Engineer: The target is a bacterial DUF4186 domain-containing protein: MRNLDDIFKALSKSAFRSKFHLKGKDLDYLRSKSLPVILVHAQDFIAERLAPAVLENDGKQTPFRGHPVFVAQHATACCCRGCLQKWHYIAKGRALTPAEEAYIVAVLERWLLEETKKLP
The starting nanobody is: QVQLQESGGGLVQPGGSLRLSCAASGFTLSKASMYWVRQAPEKGLEWVSTILAVEGSTYYKDSVKGRFTVSRDNAKNTLYLQMNSLKPEDAAQYYCATALREYGETRDYRGQGTQVTVSS

Predicted starting complex, target first:
Amino acid sequence: MRNLDDIFKALSKSAFRSKFHLKGKDLDYLRSKSLPVILVHAQDFIAERLAPAVLENDGKQTPFRGHPVFVAQHATACCCRGCLQKWHYIAKGRALTPAEEAYIVAVLERWLLEETKKLP
Amino acid sequence: QVQLQESGGGLVQPGGSLRLSCAASGFTLSKASMYWVRQAPEKGLEWVSTILAVEGSTYYKDSVKGRFTVSRDNAKNTLYLQMNSLKPEDAAQYYCATALREYGETRDYRGQGTQVTVSS
Repeated sequence: MRNLDDIFKALSKSAFRSKFHLKGKDLDYLRSKSLPVILVHAQDFIAERLAPAVLENDGKQTPFRGHPVFVAQHATACCCRGCLQKWHYIAKGRALTPAEEAYIVAVLERWLLEETKKLP
Repeated sequence: QVQLQESGGGLVQPGGSLRLSCAASGFTLSKASMYWVRQAPEKGLEWVSTILAVEGSTYYKDSVKGRFTVSRDNAKNTLYLQMNSLKPEDAAQYYCATALREYGETRDYRGQGTQVTVSS
């Protein structure tokens, strides 16, 4: 796990991660539900798709579209266990701890908040 | 079967208090993030409060902050909303809700609701 300022500074230097933005149906959905409800969805996605020690589709665990959280996960490198290890120093090959799940939710929250500040 | 059943609504005077309960079955409440929404006549659903599973972080709509407290009793698999200093604008049908995986998709579940009426 990393300091949030440090990881967001690192992400800003990645062309791939910097290309993701909330728009269209994903932005509309976030606005209609509110961020705290979207974070409920985020916790569920992380517990189901990332937390288990063994995942069949490692590296392809997060869809690119269909929910604002999916966009946030790709933008912050929280989209698979390989990315969590590389970018967030969270070892793969074991289940996530509750502290690691909370950290990932905090990363997603920060990105979603910053995205909504950029938009009219 | 996932089920949520709200109770504890009723009639109170302005400035009064109520504690709403949400009994959960078919899932472990301590592993799920939970939220409260409300609906007044001829209005859409309005988000009220959220409690996240992993960190226990709580969120409140600005108009209820300082008056409402969301909490849970994991041993009873029950969510609570303590509502103090009730105002006429708080009158609504109150629902508890969660988001869970069903057949590979995340779905929101909510109960049938409990009515809160505030009048002198």
How does it sit?

Analyst: Every structure and binding effect here is a model prediction, not an experimental finding. Numbering runs sequentially along each chain, without an antibody scheme.

The binder lies along a target helix. Its CDR1 residues S33 and Y35, framework W47 and CDR2 L52 cover target P36, V37, L39 and V40. In CDR2, V54, E55 and Y59 reach a second helix, around target A102 and E109. In CDR3, A99 and D108 meet target H41, T106 touches target F45, and R101 pairs with target E48.

Engineer: Does the binder bind the target better with Y59→I?

Analyst: No, predicted binding is far worse. The tyrosine rests against target P36 and L39 and hydrogen-bonds to E109. Isoleucine gives no reliable pose, possibly because it lacks both ring and hydroxyl.

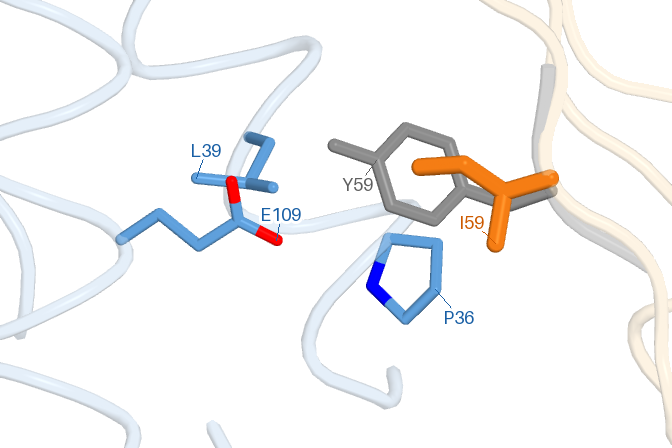
Y59→I overlaid on the earlier pose, with the old side chain gray, the new orange, and target P36, L39 and E109 blue. Each close-up shows one of several predicted models, with close polar atoms joined by dashes; a bond that most other predictions lack is treated as absent in the text.

Engineer: What does S33→D do to the strength of the complex?

Analyst: It is predicted to weaken it greatly. Serine sits against target V40, while aspartate leaves the binder's placement uncertain. Burying a charge beside valine is probably costly.

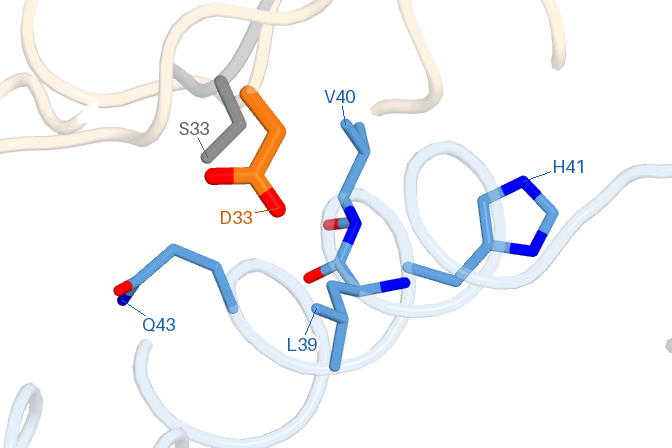
S33→D overlaid on the earlier pose, with target L39, V40, H41 and Q43.

Engineer: What's the binding outcome of V54→H with Y59→F?

Analyst: A large predicted reduction. Valine nestles among target Q43, P98, E101 and A102, and phenylalanine cannot make tyrosine's bond to target E109. No dependable pose emerges, and neither swap can be blamed alone.

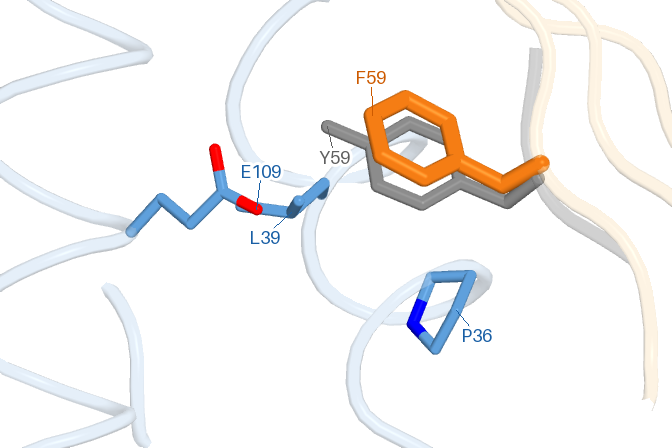
Y59→F overlaid on the earlier pose, with target P36, L39 and E109.

Engineer: Predict the outcome of R101→D on complex formation.

Analyst: It is predicted to be strongly favoured, and this becomes the current lead. Arginine forms a salt bridge with target E48 but lies near positive R49. Aspartate gains a backbone hydrogen bond to target D44, though it sits near negative E48, so charge alone doesn't explain the gain. Binder T50 also gains a hydrogen bond to the backbone of target P36.

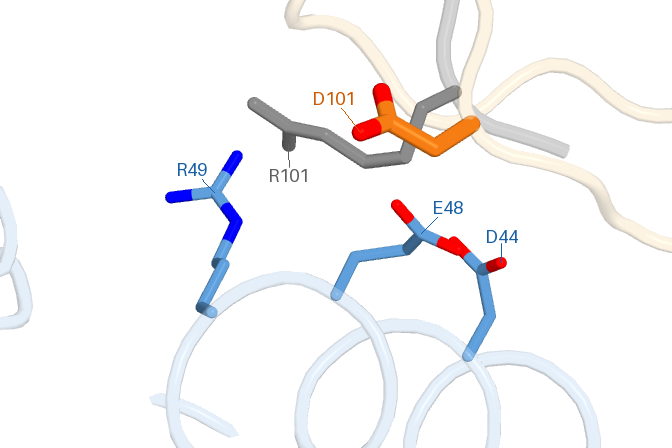
R101→D with target D44, E48 and R49.

Engineer: How does A99→Y alter the way the binder recognises the target?

Analyst: Modelled recognition worsens sharply. Tyrosine keeps alanine's contact with target H41 and adds a hydrogen bond to D44, but binder T50 loses its hold on target P36. The bulk may unseat the binder.

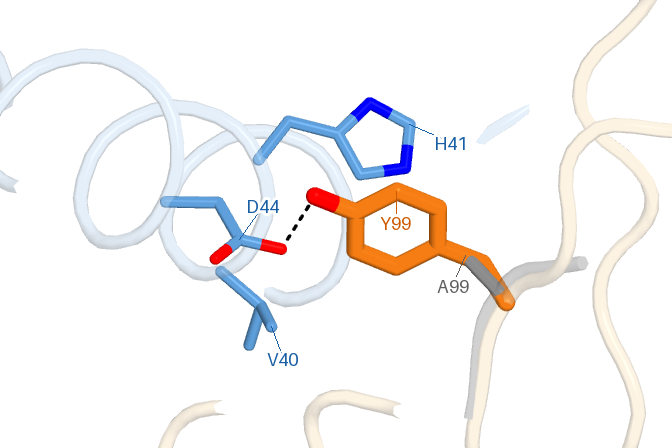
A99→Y with target V40, H41 and D44, the old binder overlaid on the new pose.

Engineer: Would L100→D be considered an affinity-maturing change?

Analyst: No, predicted affinity erodes severely. This CDR3 leucine only grazes target D44, yet aspartate leaves no trustworthy pose. Repulsion between the two acids is a plausible cause.

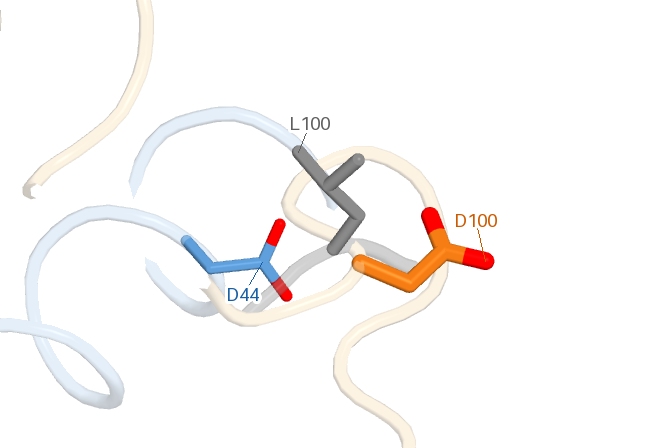
L100→D overlaid on the earlier pose, with target D44.

Engineer: Does the binder bind better with S57→I and L100→R?

Analyst: Yes, predicted binding is better, and both join the current lead. In CDR2, isoleucine brushes target A102, where serine has no lasting contact. Arginine, like leucine, only skims target D44, though its charge may suit that acid. Binder V54 regains contact with target Q43 and E101. This step doesn't separate the swaps' contributions.

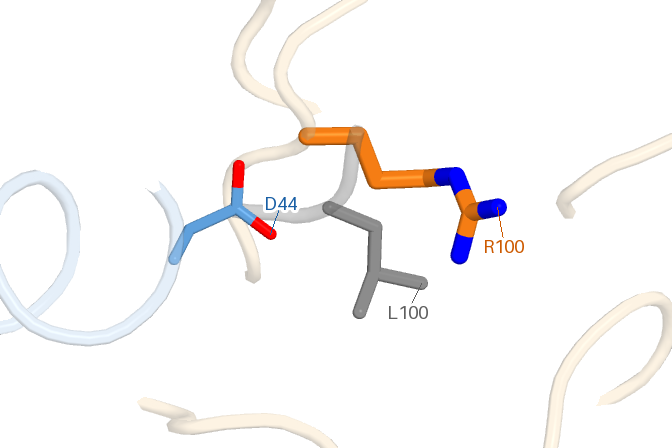
L100→R with target D44.

Engineer: What do V54→R and T106→V do to the strength of the complex?

Analyst: They weaken the modelled complex greatly. Arginine leaves valine's niche to bond with the backbone of target A47, while position 106 adds target F45 to its H41 contact. The binder shifts, taking its W47 off target P36 and V37.

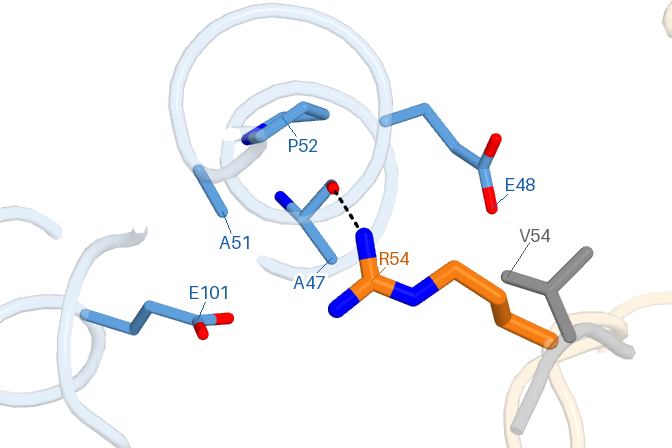
V54→R with target A47, E48 and E101, the old binder overlaid on the new pose.

Engineer: What's the binding outcome of L52→Y?

Analyst: A steep predicted reduction. Leucine lies against target V40, and with tyrosine the binder finds no convincing placement. The space is probably too tight for a ring.

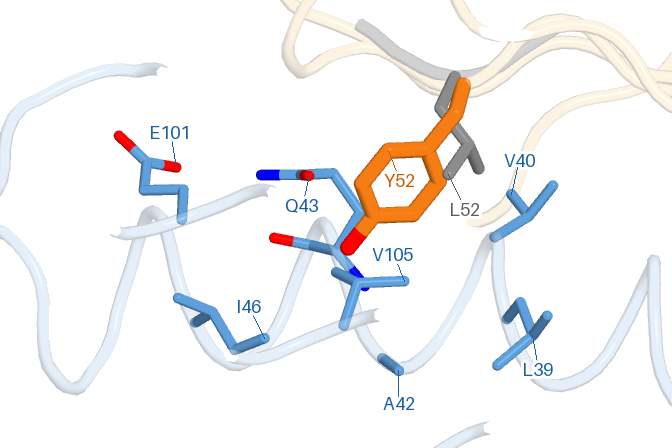
L52→Y overlaid on the earlier pose, with target L39, V40, Q43 and V105.

Engineer: Predict the outcome of Y35→N with D101→S on complex formation.

Analyst: It is predicted to be heavily disfavoured. The swaps remove a ring covering target V37 and V40, and the salt bridge that binder D101 now makes with target R49. The resulting pose is unreliable, and either loss could matter.

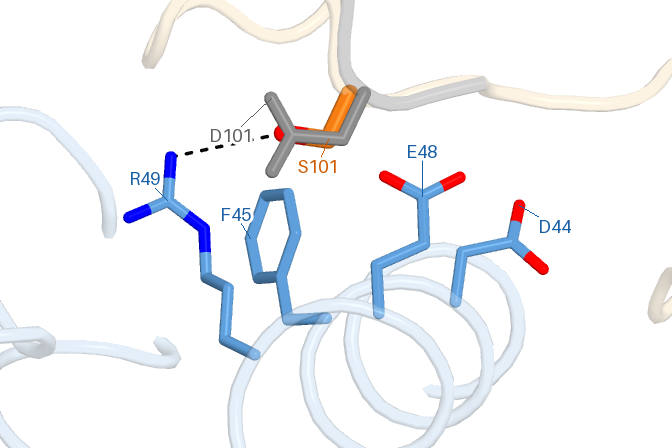
D101→S with target D44, F45, E48 and R49.

Engineer: How does D101→R alter recognition?

Analyst: Predicted recognition is about unchanged, so aspartate stays. Arginine loses the salt bridge to target R49, but keeps the D44 backbone bond and F45 contact and adds F70. Given the earlier gap between these two residues, their effect seems to depend on the surrounding sequence.

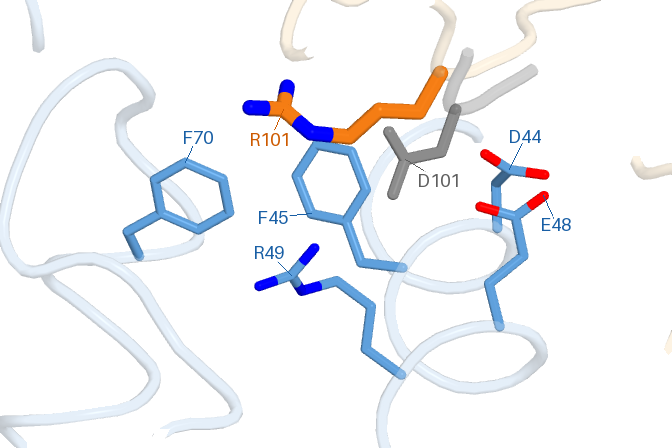
D101→R with target D44, F45, R49 and F70.

Engineer: Would Y59→F with G104→F mature affinity?

Analyst: No, computed affinity erodes. Position 59 still touches target P36, L39 and E109 but loses its hydrogen bond. In CDR3, position 104 goes from grazing target R49 to resting on P63. The missing hydroxyl or the loss of glycine's flexibility could be responsible.

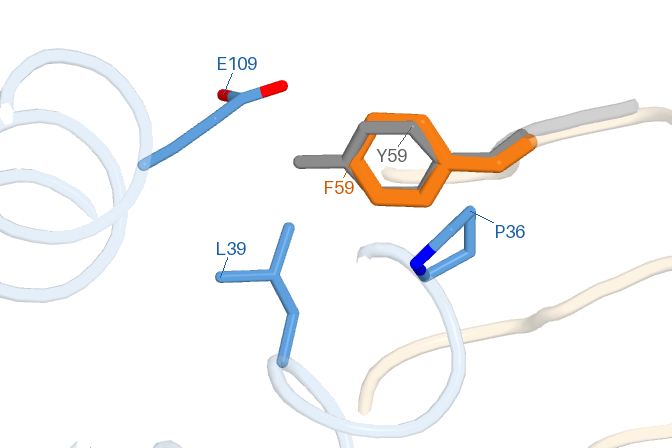
Y59→F with target P36, L39 and E109.

Engineer: Does the binder bind better with V54→R alone?

Analyst: No, predicted binding is far worse, so this swap suffices for a large loss. Arginine bonds to the backbone of target A47 and pairs with E101, but the binder slides, losing contacts with target V37. Valine's niche apparently cannot hold so long a side chain.

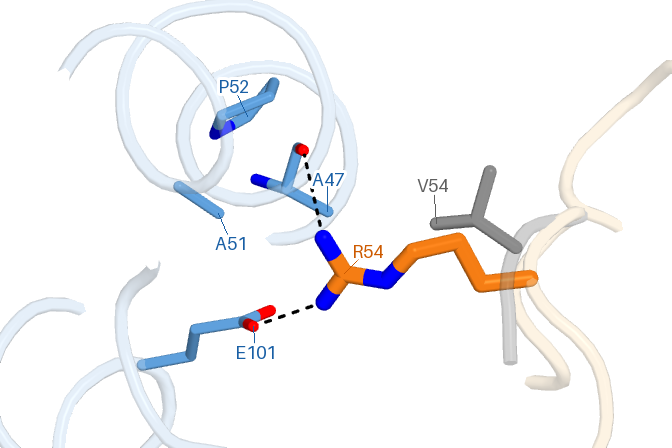
V54→R with target A47, A51, P52 and E101, the old binder overlaid on the new pose.

Engineer: What do A99→I and D101→E do to the strength of the complex?

Analyst: They are expected to weaken it substantially. Glutamate keeps aspartate's contacts and isoleucine adds target V40, but binder D108 loses its hydrogen bond to target H41. Crowding at binder position 99 would fit the tyrosine result, though this step doesn't isolate it.

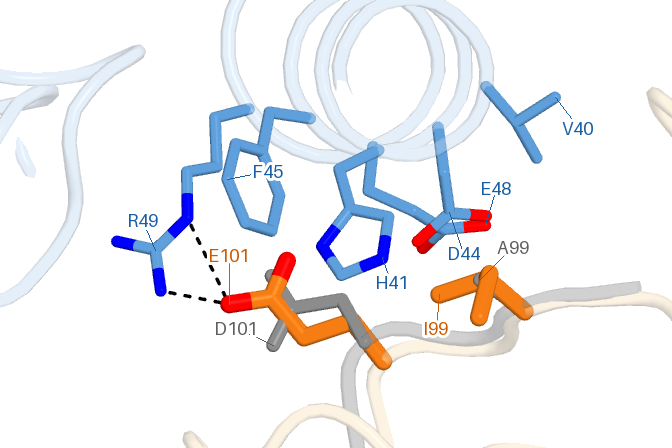
A99→I and D101→E with target V40, H41, D44 and R49.

Engineer: What's the binding outcome of R100→K?

Analyst: No meaningful predicted shift, and arginine stays. Both residues only brush target D44, and either positive side chain seems acceptable there.

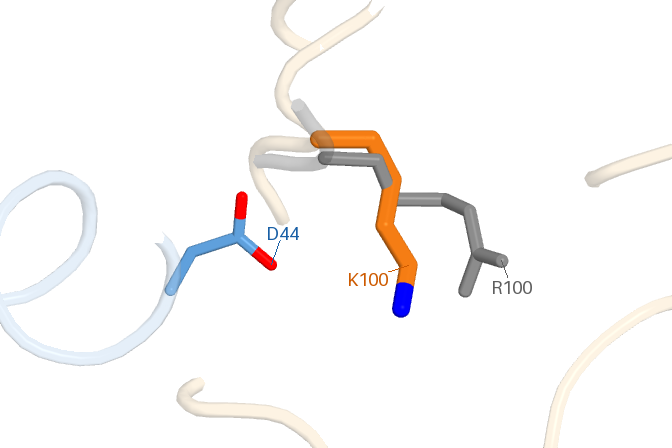
R100→K with target D44.

Engineer: Predict the outcome of T50→I on complex formation.

Analyst: It is predicted to be strongly disfavoured. This CDR2 threonine touches target V40 and hydrogen-bonds to the backbone of P36. Isoleucine yields no credible pose, perhaps because it adds bulk and removes the hydroxyl.

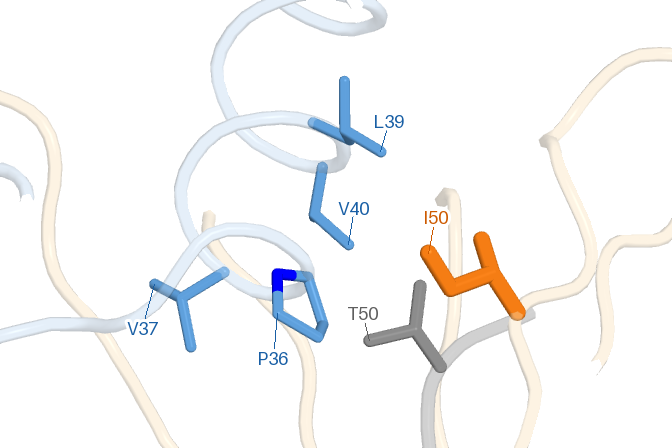
T50→I with target P36, V37, L39 and V40.

Engineer: How does T106→M alter recognition?

Analyst: Predicted recognition improves, and methionine joins the current lead. Threonine touches only target H41, whereas methionine spans H41, D44 and F45. Its flexible reach probably outweighs the contacts lost between binder Y59 and target P36, and between binder A99 and target H41.

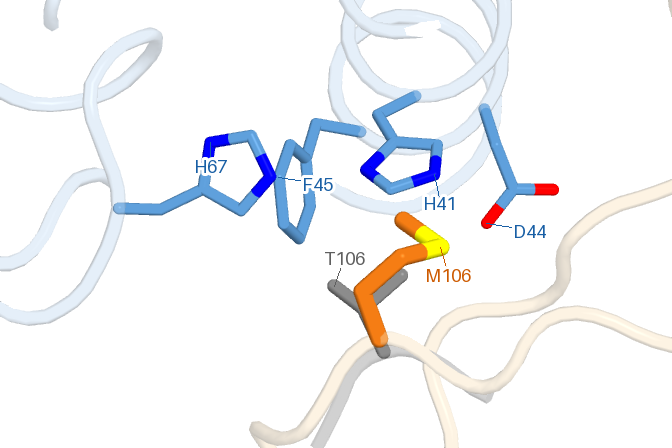
T106→M with target H41, D44, F45 and H67.

Engineer: Would V54→I with D101→L count as affinity-maturing?

Analyst: No, predicted affinity falls. Isoleucine keeps valine's partners, while leucine keeps the backbone bond to target D44 but gives up the R49 salt bridge. Binder T50 also loses contact with target V40. The contacts don't single out either swap.

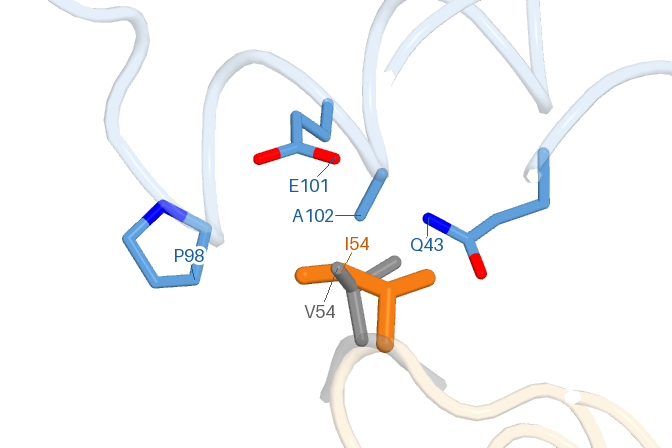
V54→I with target Q43, P98, E101 and A102.

Engineer: Does the binder bind better with E55→G?

Analyst: No, predicted binding is about the same, so glutamate stays. It lies against target P98, A99 and A102, while glycine hardly reaches A102, suggesting those contacts contribute little.

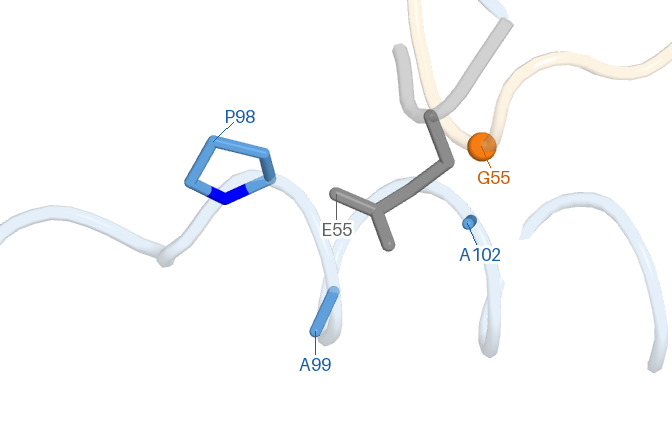
E55→G with target P98, A99 and A102.

Engineer: Which design comes out best overall?

Analyst: The one carrying S57→I, L100→R, R101→D and T106→M: QVQLQESGGGLVQPGGSLRLSCAASGFTLSKASMYWVRQAPEKGLEWVSTILAVEGITYYKDSVKGRFTVSRDNAKNTLYLQMNSLKPEDAAQYYCATARDEYGEMRDYRGQGTQVTVSS
It is predicted to bind far better than the start, with a confidently modelled interface.

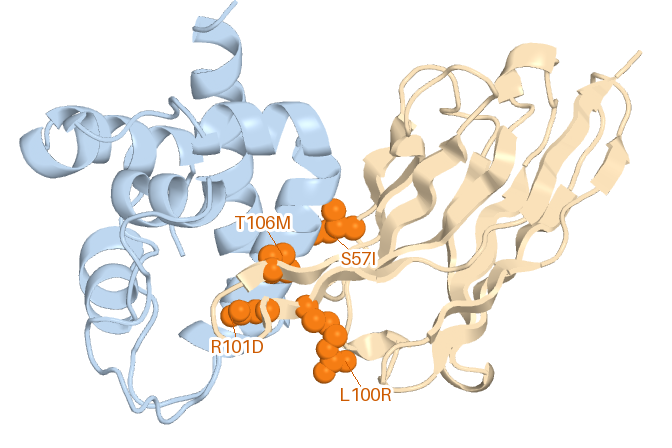
The whole final complex, with the target pale blue, the binder pale orange and side chains that differ from the start as orange spheres.

Engineer: What does this target want from a binder?

Analyst: The predictions favour a snug, mostly nonpolar cover over target P36, V37, L39 and V40. The binder supplies it through small S33, aromatic Y35 and W47, and L52, with T50 and Y59 hydrogen-bonding to target P36 and E109 respectively. Compact binder V54 suits the niche between target Q43 and A102.

In CDR3, they favour a small residue at 99, a positive one at 100 and methionine at 106, with D108 holding target K33 and H41. Binder position 101 makes a backbone bond to target D44 and can take aspartate or arginine, depending on context, while position 55 tolerates glycine.

They disfavour aspartate at binder positions 33 and 100, tyrosine at 52 and 99, arginine at 54, and isoleucine at 50 and 59. A new hydrogen bond or salt bridge is not expected to help if it disturbs the fit along the target helix.